Biochemist: Which surface of peptide O-xylosyltransferase does this minibinder cover?

Target: MKKHAYLIIAHNNFYILERLLKLIDDDRNDIYIHIDKKVKNFDFNYFNNICRKSTVKFIKRIKVYWGGYSQVQCELNLLKAAIKNNYEYYHLLSGVDLPIKNQDYIHKFFDKNRGKEFIRFMKSGWDYNRVSKIHLLNNYCKIKNKVKYYMYIIVNKLIFKVINKGEYDHTKKFKKYKFMKGDNWFSITNDCAKFICENENNIKDMFKYAVCPDEHFMHTILYNSRFKEKLSYDTCLREIDWNRGKPYVYRIKDYELLQNSTNLFARKFDNTVDKEIIDKIYLEI

Starting binder: MSIRKIILKELKKALKKFLKEFDKELKKIKKENPDLTEDDLKNMQAFFMALVAALSGKIGGDYSEYNKYMKELNDDNKEFMEDIVEQLLN

A model of the two together, with the target as the first chain:
């Protein structure tokens, strides 16, 4: 049987996670979930038992911080857990993503596109300092508490001044790699997933101290590998709107746009912004 | 990649210099944020003292001063400090 792995990173909006799991629940899918360690009182018993056909597995939790290496480590941990079962495809989603096609459509799509790696690359320039400079404390880029903010910003400024004196360029240690950027989300083959896991130590050496390394590690490793010619470049198969938000949170008025999309998944959803779009997708697909 | 010992020593030196001027920096922070309590300010000072002590412990193996200053942090800031130390020192 040709199975797919769904790798899900979630930290909030579990109304959406519930519907996501029910929509991908299929005997052709197994589901691997990371619940951020910062989340308290997550109902593991409920979520372990809502899928009728798919196996649901929760991996060891870590604290995941926006913009830091903890995001990459979380994705690698999910990949490592899943590659043991040799899936045909591995799909990275968040707990605020939904499919916009049914599972028969999705499986047929990948059957027709077997061997392709779906990862979207950024077409325009990006801030090279993200990867060339050492950013200690890269897990704390967005702090709301004033006391913690001052603790962080003072330490971070001192570290940056000490470490990045002169023309320091971390990427000079990795001369054979062209550093790349793109969307975090992906749908990749077994060979690709195993290749990424084999590069775990190399990825850590390259990106532990980078800013938003989740937007760089897959792209950089795969662009400089045998997978270069198998990459999609233009699409990760997710409908994401960066023009109306950061990214935009979909609303019921957008249903027809999502219905007509050639993408397989969409993000971002928020039941406190618009519950109706979530319910309509759940009922209609 | 781990932080090199030279980087840790230079950071410790920079933090110690910052701590010598801490009362001046504290007045600037409080002026910009008048709602900060005395307890908040004590926690900030304990945090930086704990961080210097953590760097000294990583270099020299003695964490006694680190444990002393950690006791002065409230539970929330203690957790934050532990996360910072984990990221800096592995």
């Amino acid at each position: 049987m040709k199975k797919h792995a769904y790798l899900i990173i979630a930290h909030n909006n579990f109304y959406i996670l519930e519907r996501l799991l029910k929509l991908i629940d299929d005997d052709r899918n197994d589901i691997y979930i990371h619940i951020d360690k910062k989340v308290k009182n997550f109902d593991f018993n409920y979520f372990n038992n809502i899928c009728r056909k798919s196996t649901v597995k929760f991996i060891k939790r870590i604290k995941v911080y926006w913009g830091g290496y903890s995001q990459v480590q979380c994705e690698l941990n999910l990949l490592k857990a899943a590659i043991k079962n040799n899936y045909e495809y591995y799909h990275l989603l968040s707990g605020v993503d939904l499919p916009i096609k049914n599972q028969d459509y999705i499986h047929k799509f990948f059957d027709k596109n077997r061997g392709k790696e779906f990862i979207r690359f950024m077409k325009s320039g990006w801030d090279y300092n993200r990867v060339s400079k050492i950013h200690l404390l890269n897990n704390y880029c967005k702090i709301k508490n004033k006391v913690k903010y001052y603790m962080y910003i003072i330490v971070n400024k001192l570290i940056f001044k000490v470490i990045n004196k002169g023309e320091y360029d971390h990427t000079k240690k990795f001369k054979k790699y062209k550093f790349m950027k793109g969307d975090n989300w992906f749908s990749i083959t077994n060979d690709c997933a195993k290749f990424i896991c084999e590069n775990e130590n190399n990825i850590k050496d390259m990106f532990k101290y980078a800013v938003c390394p989740d937007e760089h590690f897959m792209h950089t490793i795969l662009y400089n590998s045998r997978f270069k010619e198998k990459l999609s470049y233009d699409t990760c198969l997710r409908e994401i709107d960066w023009n109306r938000g950061k990214p935009y949170v979909y609303r019921i008025k957008d249903y027809e746009l999502l219905q007509n999309s050639t993408n397989l998944f969409a993000r971002k959803f928020d039941n406190t912004v618009d519950k109706e779009i979530i319910d309509k997708i759940y009922l209609e697909i | 990649m781990s932080i090199r010992k030279i980087i840790l020593k230079e950071l410790k030196k920079a933090l110690k210099k910052f701590l010598k001027e801490f009362d001046k920096e504290l007045k600037k922070i409080k002026k910009e944020n008048p709602d900060l309590t005395e307890d908040d300010l004590k926690n900030m000072q304990a945090f930086f003292m704990a961080l210097v002590a953590a760097l000294s412990g990583k270099i020299g193996g003695d964490y006694s001063e680190y444990n002393k200053y950690m006791k002065e942090l409230n539970d929330d800031n203690k957790e934050f400090m532990e996360d910072i130390v984990e990221q800096l020192l592995n």

Structural biologist: Mostly a hydrophobic helical face, from target K146 to I163, plus neighboring loops. Binder helices 1, 2 and 4 lie against it. Every structure and effect on binding here is computed, not measured. Each variant is compared with the template, the best design so far.

Biochemist: True or false: M1->S/N77->Y raises predicted affinity.

Structural biologist: False; it stays about level, so the template stands. Binder Y77 in helix 4 adds target V147 and K148 to the M151 contact, while the N-terminal serine loses target Y209. These may cancel, or neither may matter.

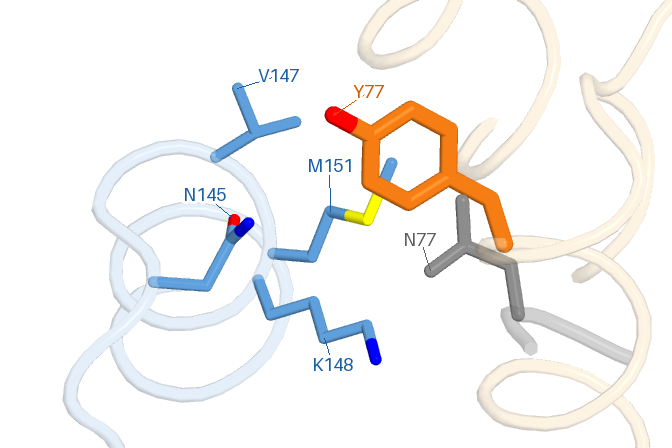
N77->Y beside target V147, K148 and M151, with the old side chain gray, the new one orange and the target blue. The close-ups each come from a single predicted structure, whose polar contacts are dashed; the text counts only contacts that most of the models share.

Biochemist: Would I3->L/F47->M/D75->P bind any differently?

Structural biologist: Yes, more strongly by prediction, and this becomes the template. In helix 1, leucine reaches target Y209 where isoleucine had no steady partner. In helix 2, methionine keeps target M151 but gives up V155. Position 75 stays off the interface. Credit can't be divided among the three.

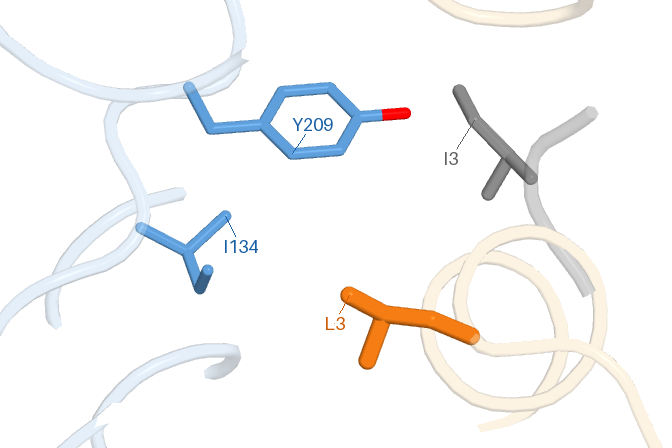
I3->L near target I134 and Y209, with the old binder overlaid on the new pose.

Biochemist: Which way does D40->Y/D83->M move binding?

Structural biologist: Sharply downward in the prediction, with no reliable placement of the binder. Binder D40 lay against target V147, while D83 only grazed target K63, Y65 and Y140. Tyrosine may be too bulky, but either mutation could be responsible.

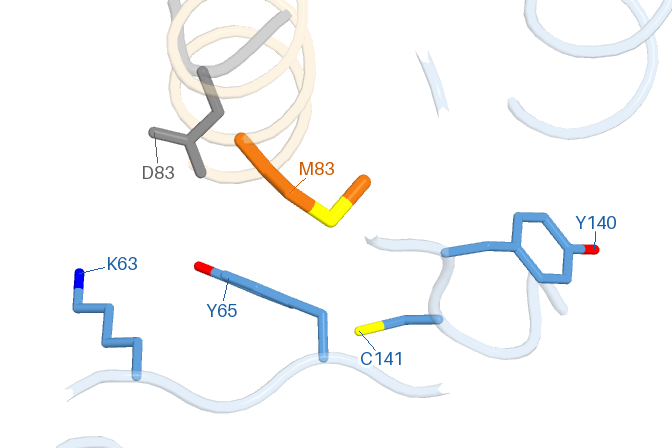
D83->M with target K63, Y65 and Y140.

Biochemist: Is E25->V/D83->M a gain or a loss?

Structural biologist: A predicted loss. Binder E25 in helix 1 leaned on target I154 and formed a salt bridge with K157; short, uncharged valine merely brushes I154. Binder M83 meets target Y65, apparently without compensating. A pose survives here, which casts suspicion on D40->Y in the previous variant.

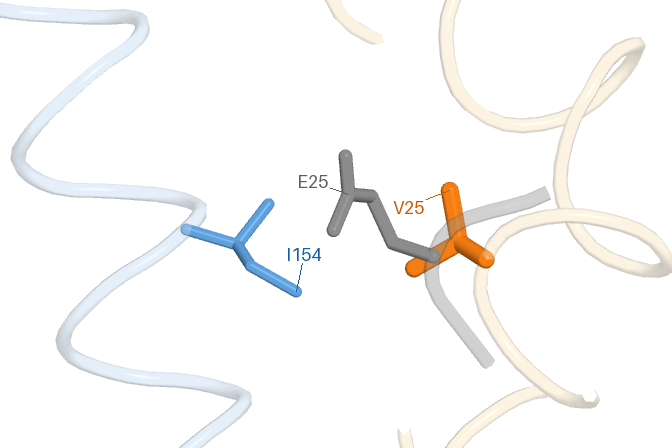
E25->V by target I154, with the old binder overlaid on the new pose.

Biochemist: Would L11->K/F18->A/L51->M be worth keeping?

Structural biologist: No, predicted binding declines. Binder L11 and F18 together covered target L158, I159 and V162, and neither replacement holds a steady contact. Binder M51 retains target V155. Offering a charge and a tiny side chain to that greasy patch is the likely problem.

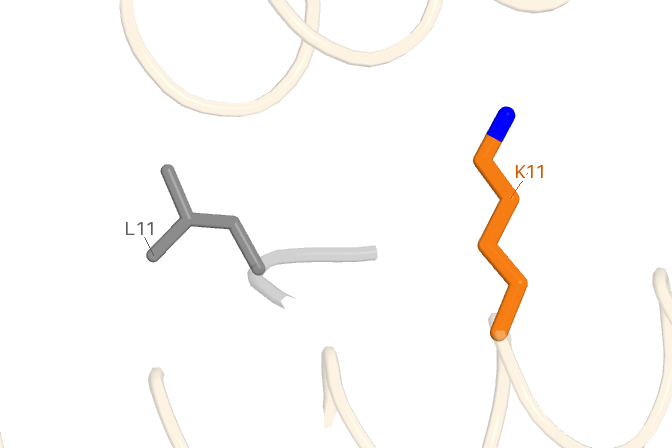
L11->K, with the old binder overlaid on the new pose and no target residue close enough to draw.

Biochemist: True or false: L3->Y/L51->I/D76->E improves modelled affinity.

Structural biologist: False; it drops. The tyrosine loses target Y209, and the isoleucine trades target V155 for M151. Binder E76 preserves the salt bridge to target K148, so the first two look more suspect.

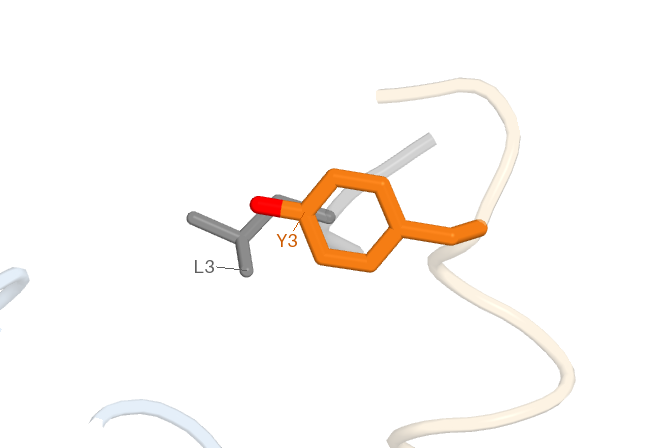
L3->Y, with the old binder overlaid on the new pose and no target residue within drawing range.

Biochemist: Does R4->K/L88->I change how the binder holds on?

Structural biologist: Yes, it is predicted to hold more tightly and becomes the template. Near the end of helix 4, isoleucine extends the contact with target L136 to L137 and I159. Binder R4 hydrogen-bonded to target Y209 but sat near the positive K208; lysine only skims L136 and Y209. Better packing, less repulsion or both could explain it.

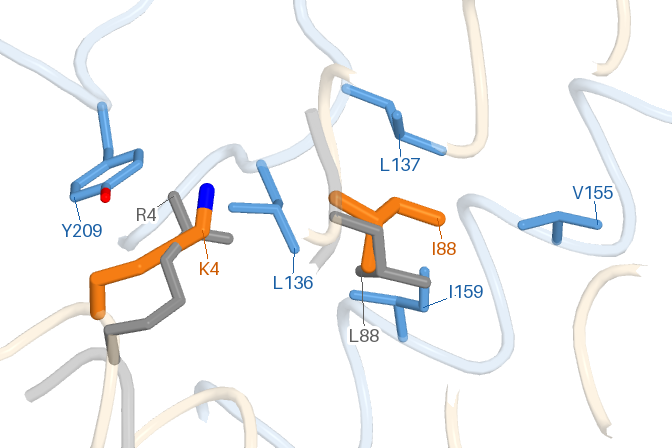
L88->I and R4->K among target L136, L137, I159 and Y209.

Biochemist: What direction does binding take with L11->M/F18->E/I29->V?

Structural biologist: Steeply down, as computed. Binder M11 still finds hydrophobic partners in target L136, I159 and I163, and V29 keeps target Y150 while losing I154. Binder E18 gains a salt bridge with target K161 but abandons I159 and V162. That ion pair is probably a poor substitute for the ring's packing.

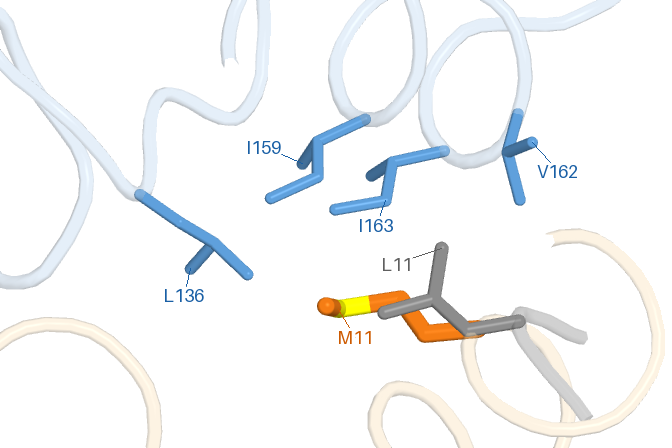
L11->M against target L136, I159, V162 and I163.

Biochemist: Does L3->M/E25->H/M44->L come out ahead or behind?

Structural biologist: Behind, in the model. Binder L44 touches the same target V147, Y150 and M151 as before. But binder M3 loses target Y209, and H25 loses both target I154 and the K157 salt bridge, which are likelier causes.

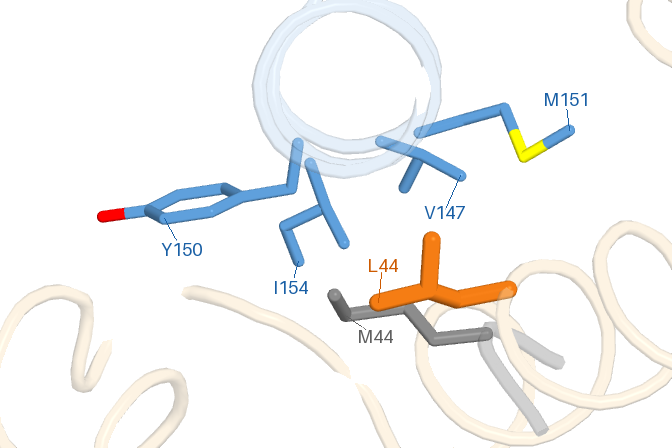
M44->L with target V147, Y150, M151 and I154.

Biochemist: If I29->V/F80->H were adopted, would it earn its place?

Structural biologist: Yes, predicted binding improves, making this the template. Valine retains target Y150 and I154. In helix 4, histidine keeps target I143 and K148, exchanges Y140 and M151 for Y152, and hydrogen-bonds to the K148 backbone. A ring that both packs and donates a hydrogen bond plausibly suits this spot, though neither mutation is isolated.

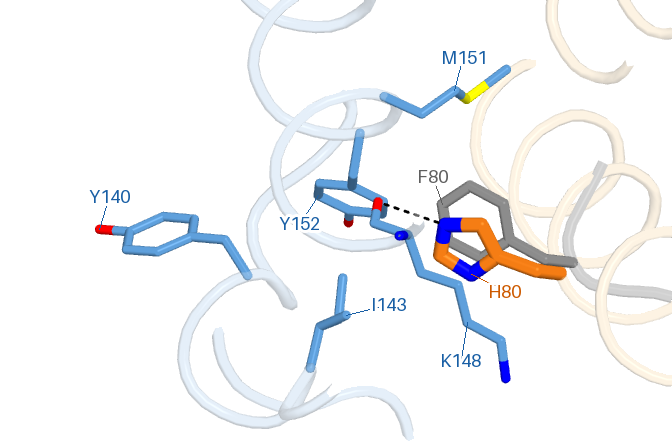
F80->H among target Y140, I143, K148, M151 and Y152.

Biochemist: True or false: L11->I/F22->Q strengthens predicted binding.

Structural biologist: False; it falls heavily, leaving no trustworthy pose. Binder L11 rested on target I159 and I163, and F22, further along helix 1, on target I154 and L158. Polar glutamine seems ill suited there, though isoleucine's branching may also hurt.

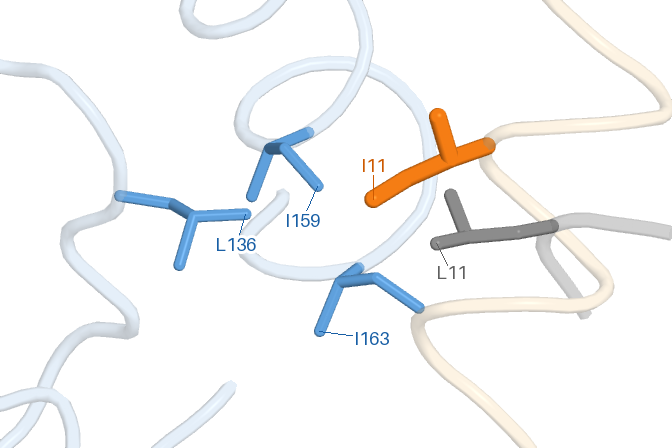
L11->I near target L136, I159 and I163.

Biochemist: Would F22->Y/V29->A make any difference?

Structural biologist: Yes, modelled binding is far weaker. The binder shifts: Y22 has no steady partner, and A29 leaves target Y150 and I154 for I134 and I163. An added hydroxyl and a trimmed side chain may together loosen helix 1 from its seat.

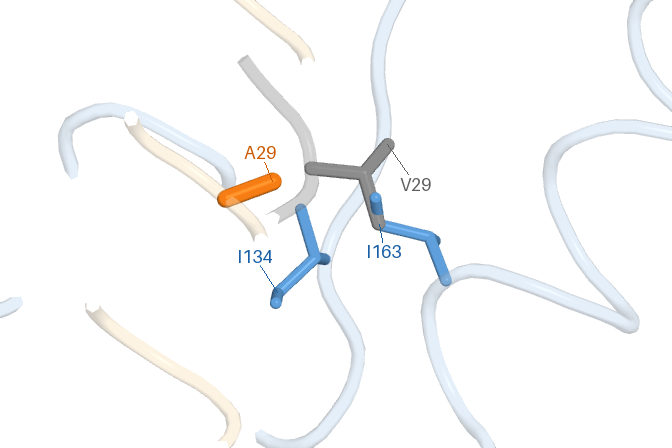
V29->A by target I134 and I163, with the old binder overlaid on the new pose.

Biochemist: Up or down for F18->Y/F22->H?

Structural biologist: Far down by prediction, with no dependable pose. The two phenylalanines spanned target I154, L158, I159 and V162. Both replacements are aromatic but more polar, suggesting that a ring alone is insufficient on this surface.

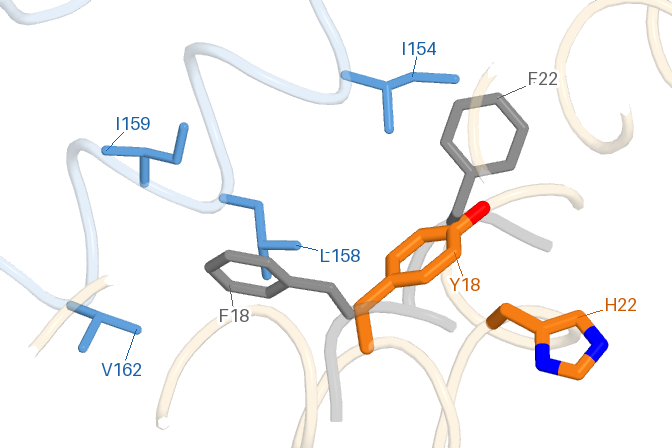
F18->Y and F22->H with target I154, L158, I159 and V162.

Biochemist: Do you read F48->L/H80->Y as a gain or a loss?

Structural biologist: A loss, as modelled. In helix 2, leucine gives up target V155 and just grazes M151. Binder Y80 keeps the hydrogen bond to the target K148 backbone but loses I143 and Y152. Thinner packing at either site could account for it.

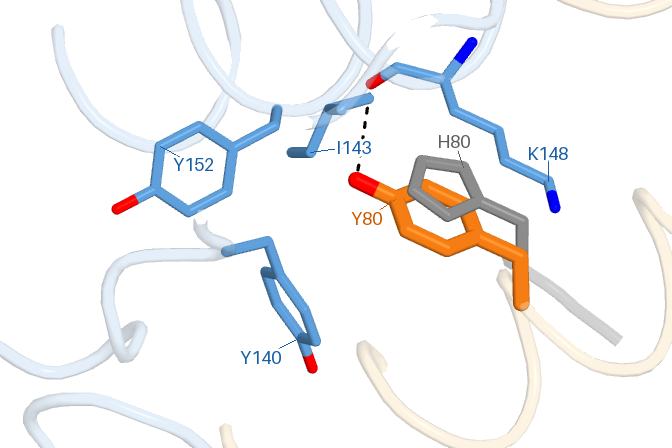
H80->Y beside target Y140, I143, K148 and Y152.

Biochemist: Is L11->M/F18->K/E86->L worth adopting?

Structural biologist: No, predicted binding drops severely and the pose becomes uncertain. Binder position 18 takes a charge where it faced target L158, I159 and V162, and position 86 can no longer form its salt bridge with target K63. The methionine, replacing leucine against target I159 and I163, can't be judged separately.

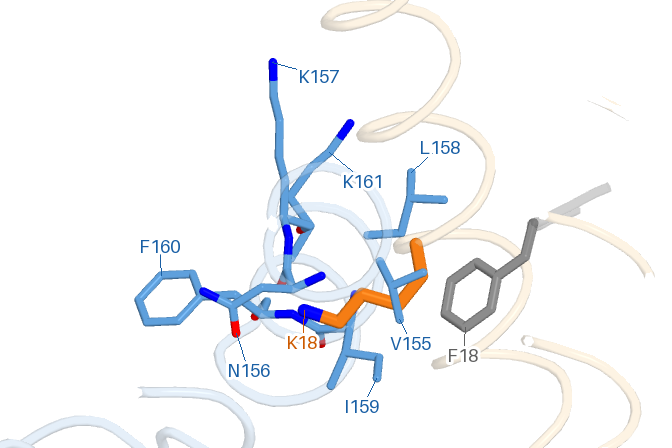
F18->K near target L158, I159 and K161, with the variant overlaid on the earlier pose.

Biochemist: True or false: H80->F/Q87->R boosts computed affinity.

Structural biologist: False; it goes down. Phenylalanine packs against target K148, M151 and Y152 but cannot make the backbone hydrogen bond. In helix 4, arginine keeps target L137 while losing Y65 and the hydrogen bond to Y152. Those missing polar contacts may be the cost.

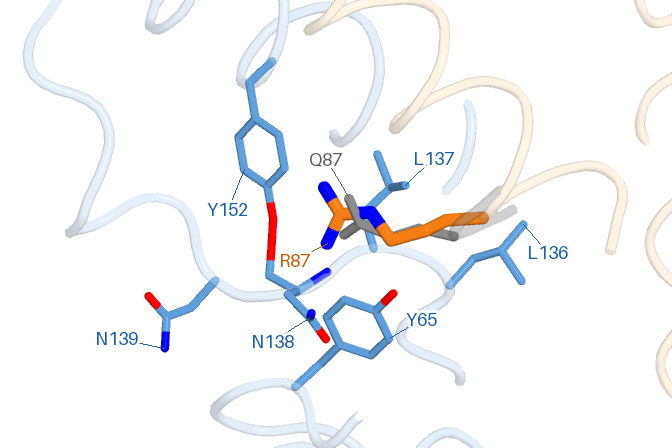
Q87->R near target Y65, L137 and Y152.

Biochemist: Would E25->D/I84->M alter binding?

Structural biologist: Yes, it is predicted to be much weaker. Aspartate keeps the charge and target I154 but loses the K157 salt bridge, presumably for lack of reach. In helix 4, methionine keeps target L137 but leaves M151 and Y152 for Y140, where a new backbone hydrogen bond doesn't rescue the variant.

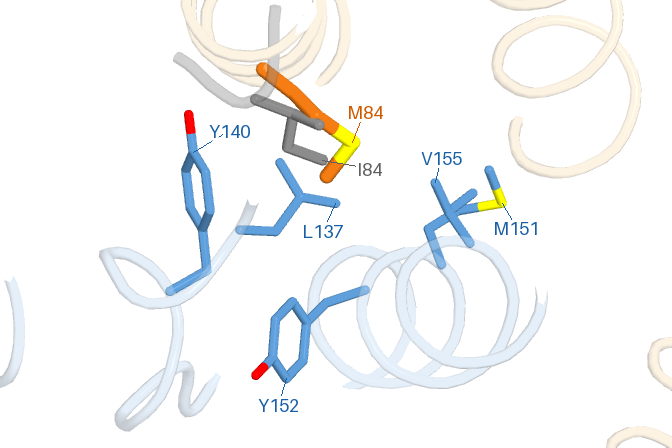
I84->M among target L137, Y140, M151 and Y152.

Biochemist: Which design is best overall?

Structural biologist: The one carrying I3->L/R4->K/I29->V/F47->M/D75->P/F80->H/L88->I. Its predicted binding is far better than the start's, and its interface is modelled with confidence.

Final binder: MSLKKIILKELKKALKKFLKEFDKELKKVKKENPDLTEDDLKNMQAMFMALVAALSGKIGGDYSEYNKYMKELNPDNKEHMEDIVEQILN

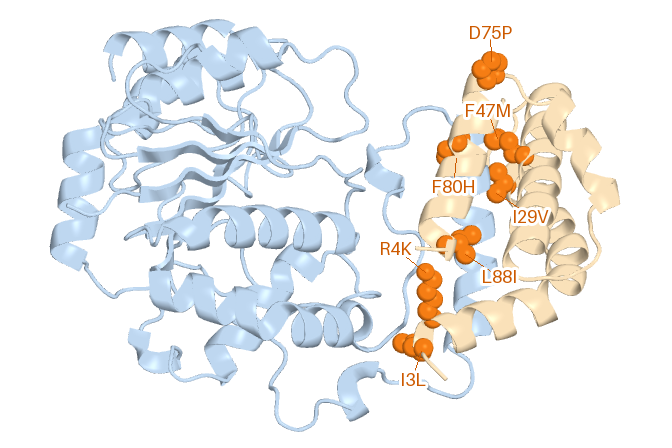
The final complex, with the target pale blue, the binder pale orange and side chains that differ from the start as orange spheres.

Biochemist: So what does this target want from a binder?

Structural biologist: The predictions favor nonpolar coverage of its helical face: binder L11, F18 and F22 over target I154, L158, I159, V162 and I163, with V29 at target Y150. Helix 2 supplies hydrophobic M44, M47, F48 and L51 along target V147 to V155. Binder I84 and I88 share target L137, and binder L3 reaches target Y209.

Around that core, they favor polar groups with the reach to meet a partner: binder H80 at the target K148 backbone, Q87 at target Y152, and acidic E25, D76 and E86 at target K157, K148 and K63, respectively.

They argue against charge or added polarity at binder positions 18 and 22, shortening E25, shrinking position 29 to alanine, and probably bulk at position 40. Since mutations always come in groups here, each single-position preference remains an inference.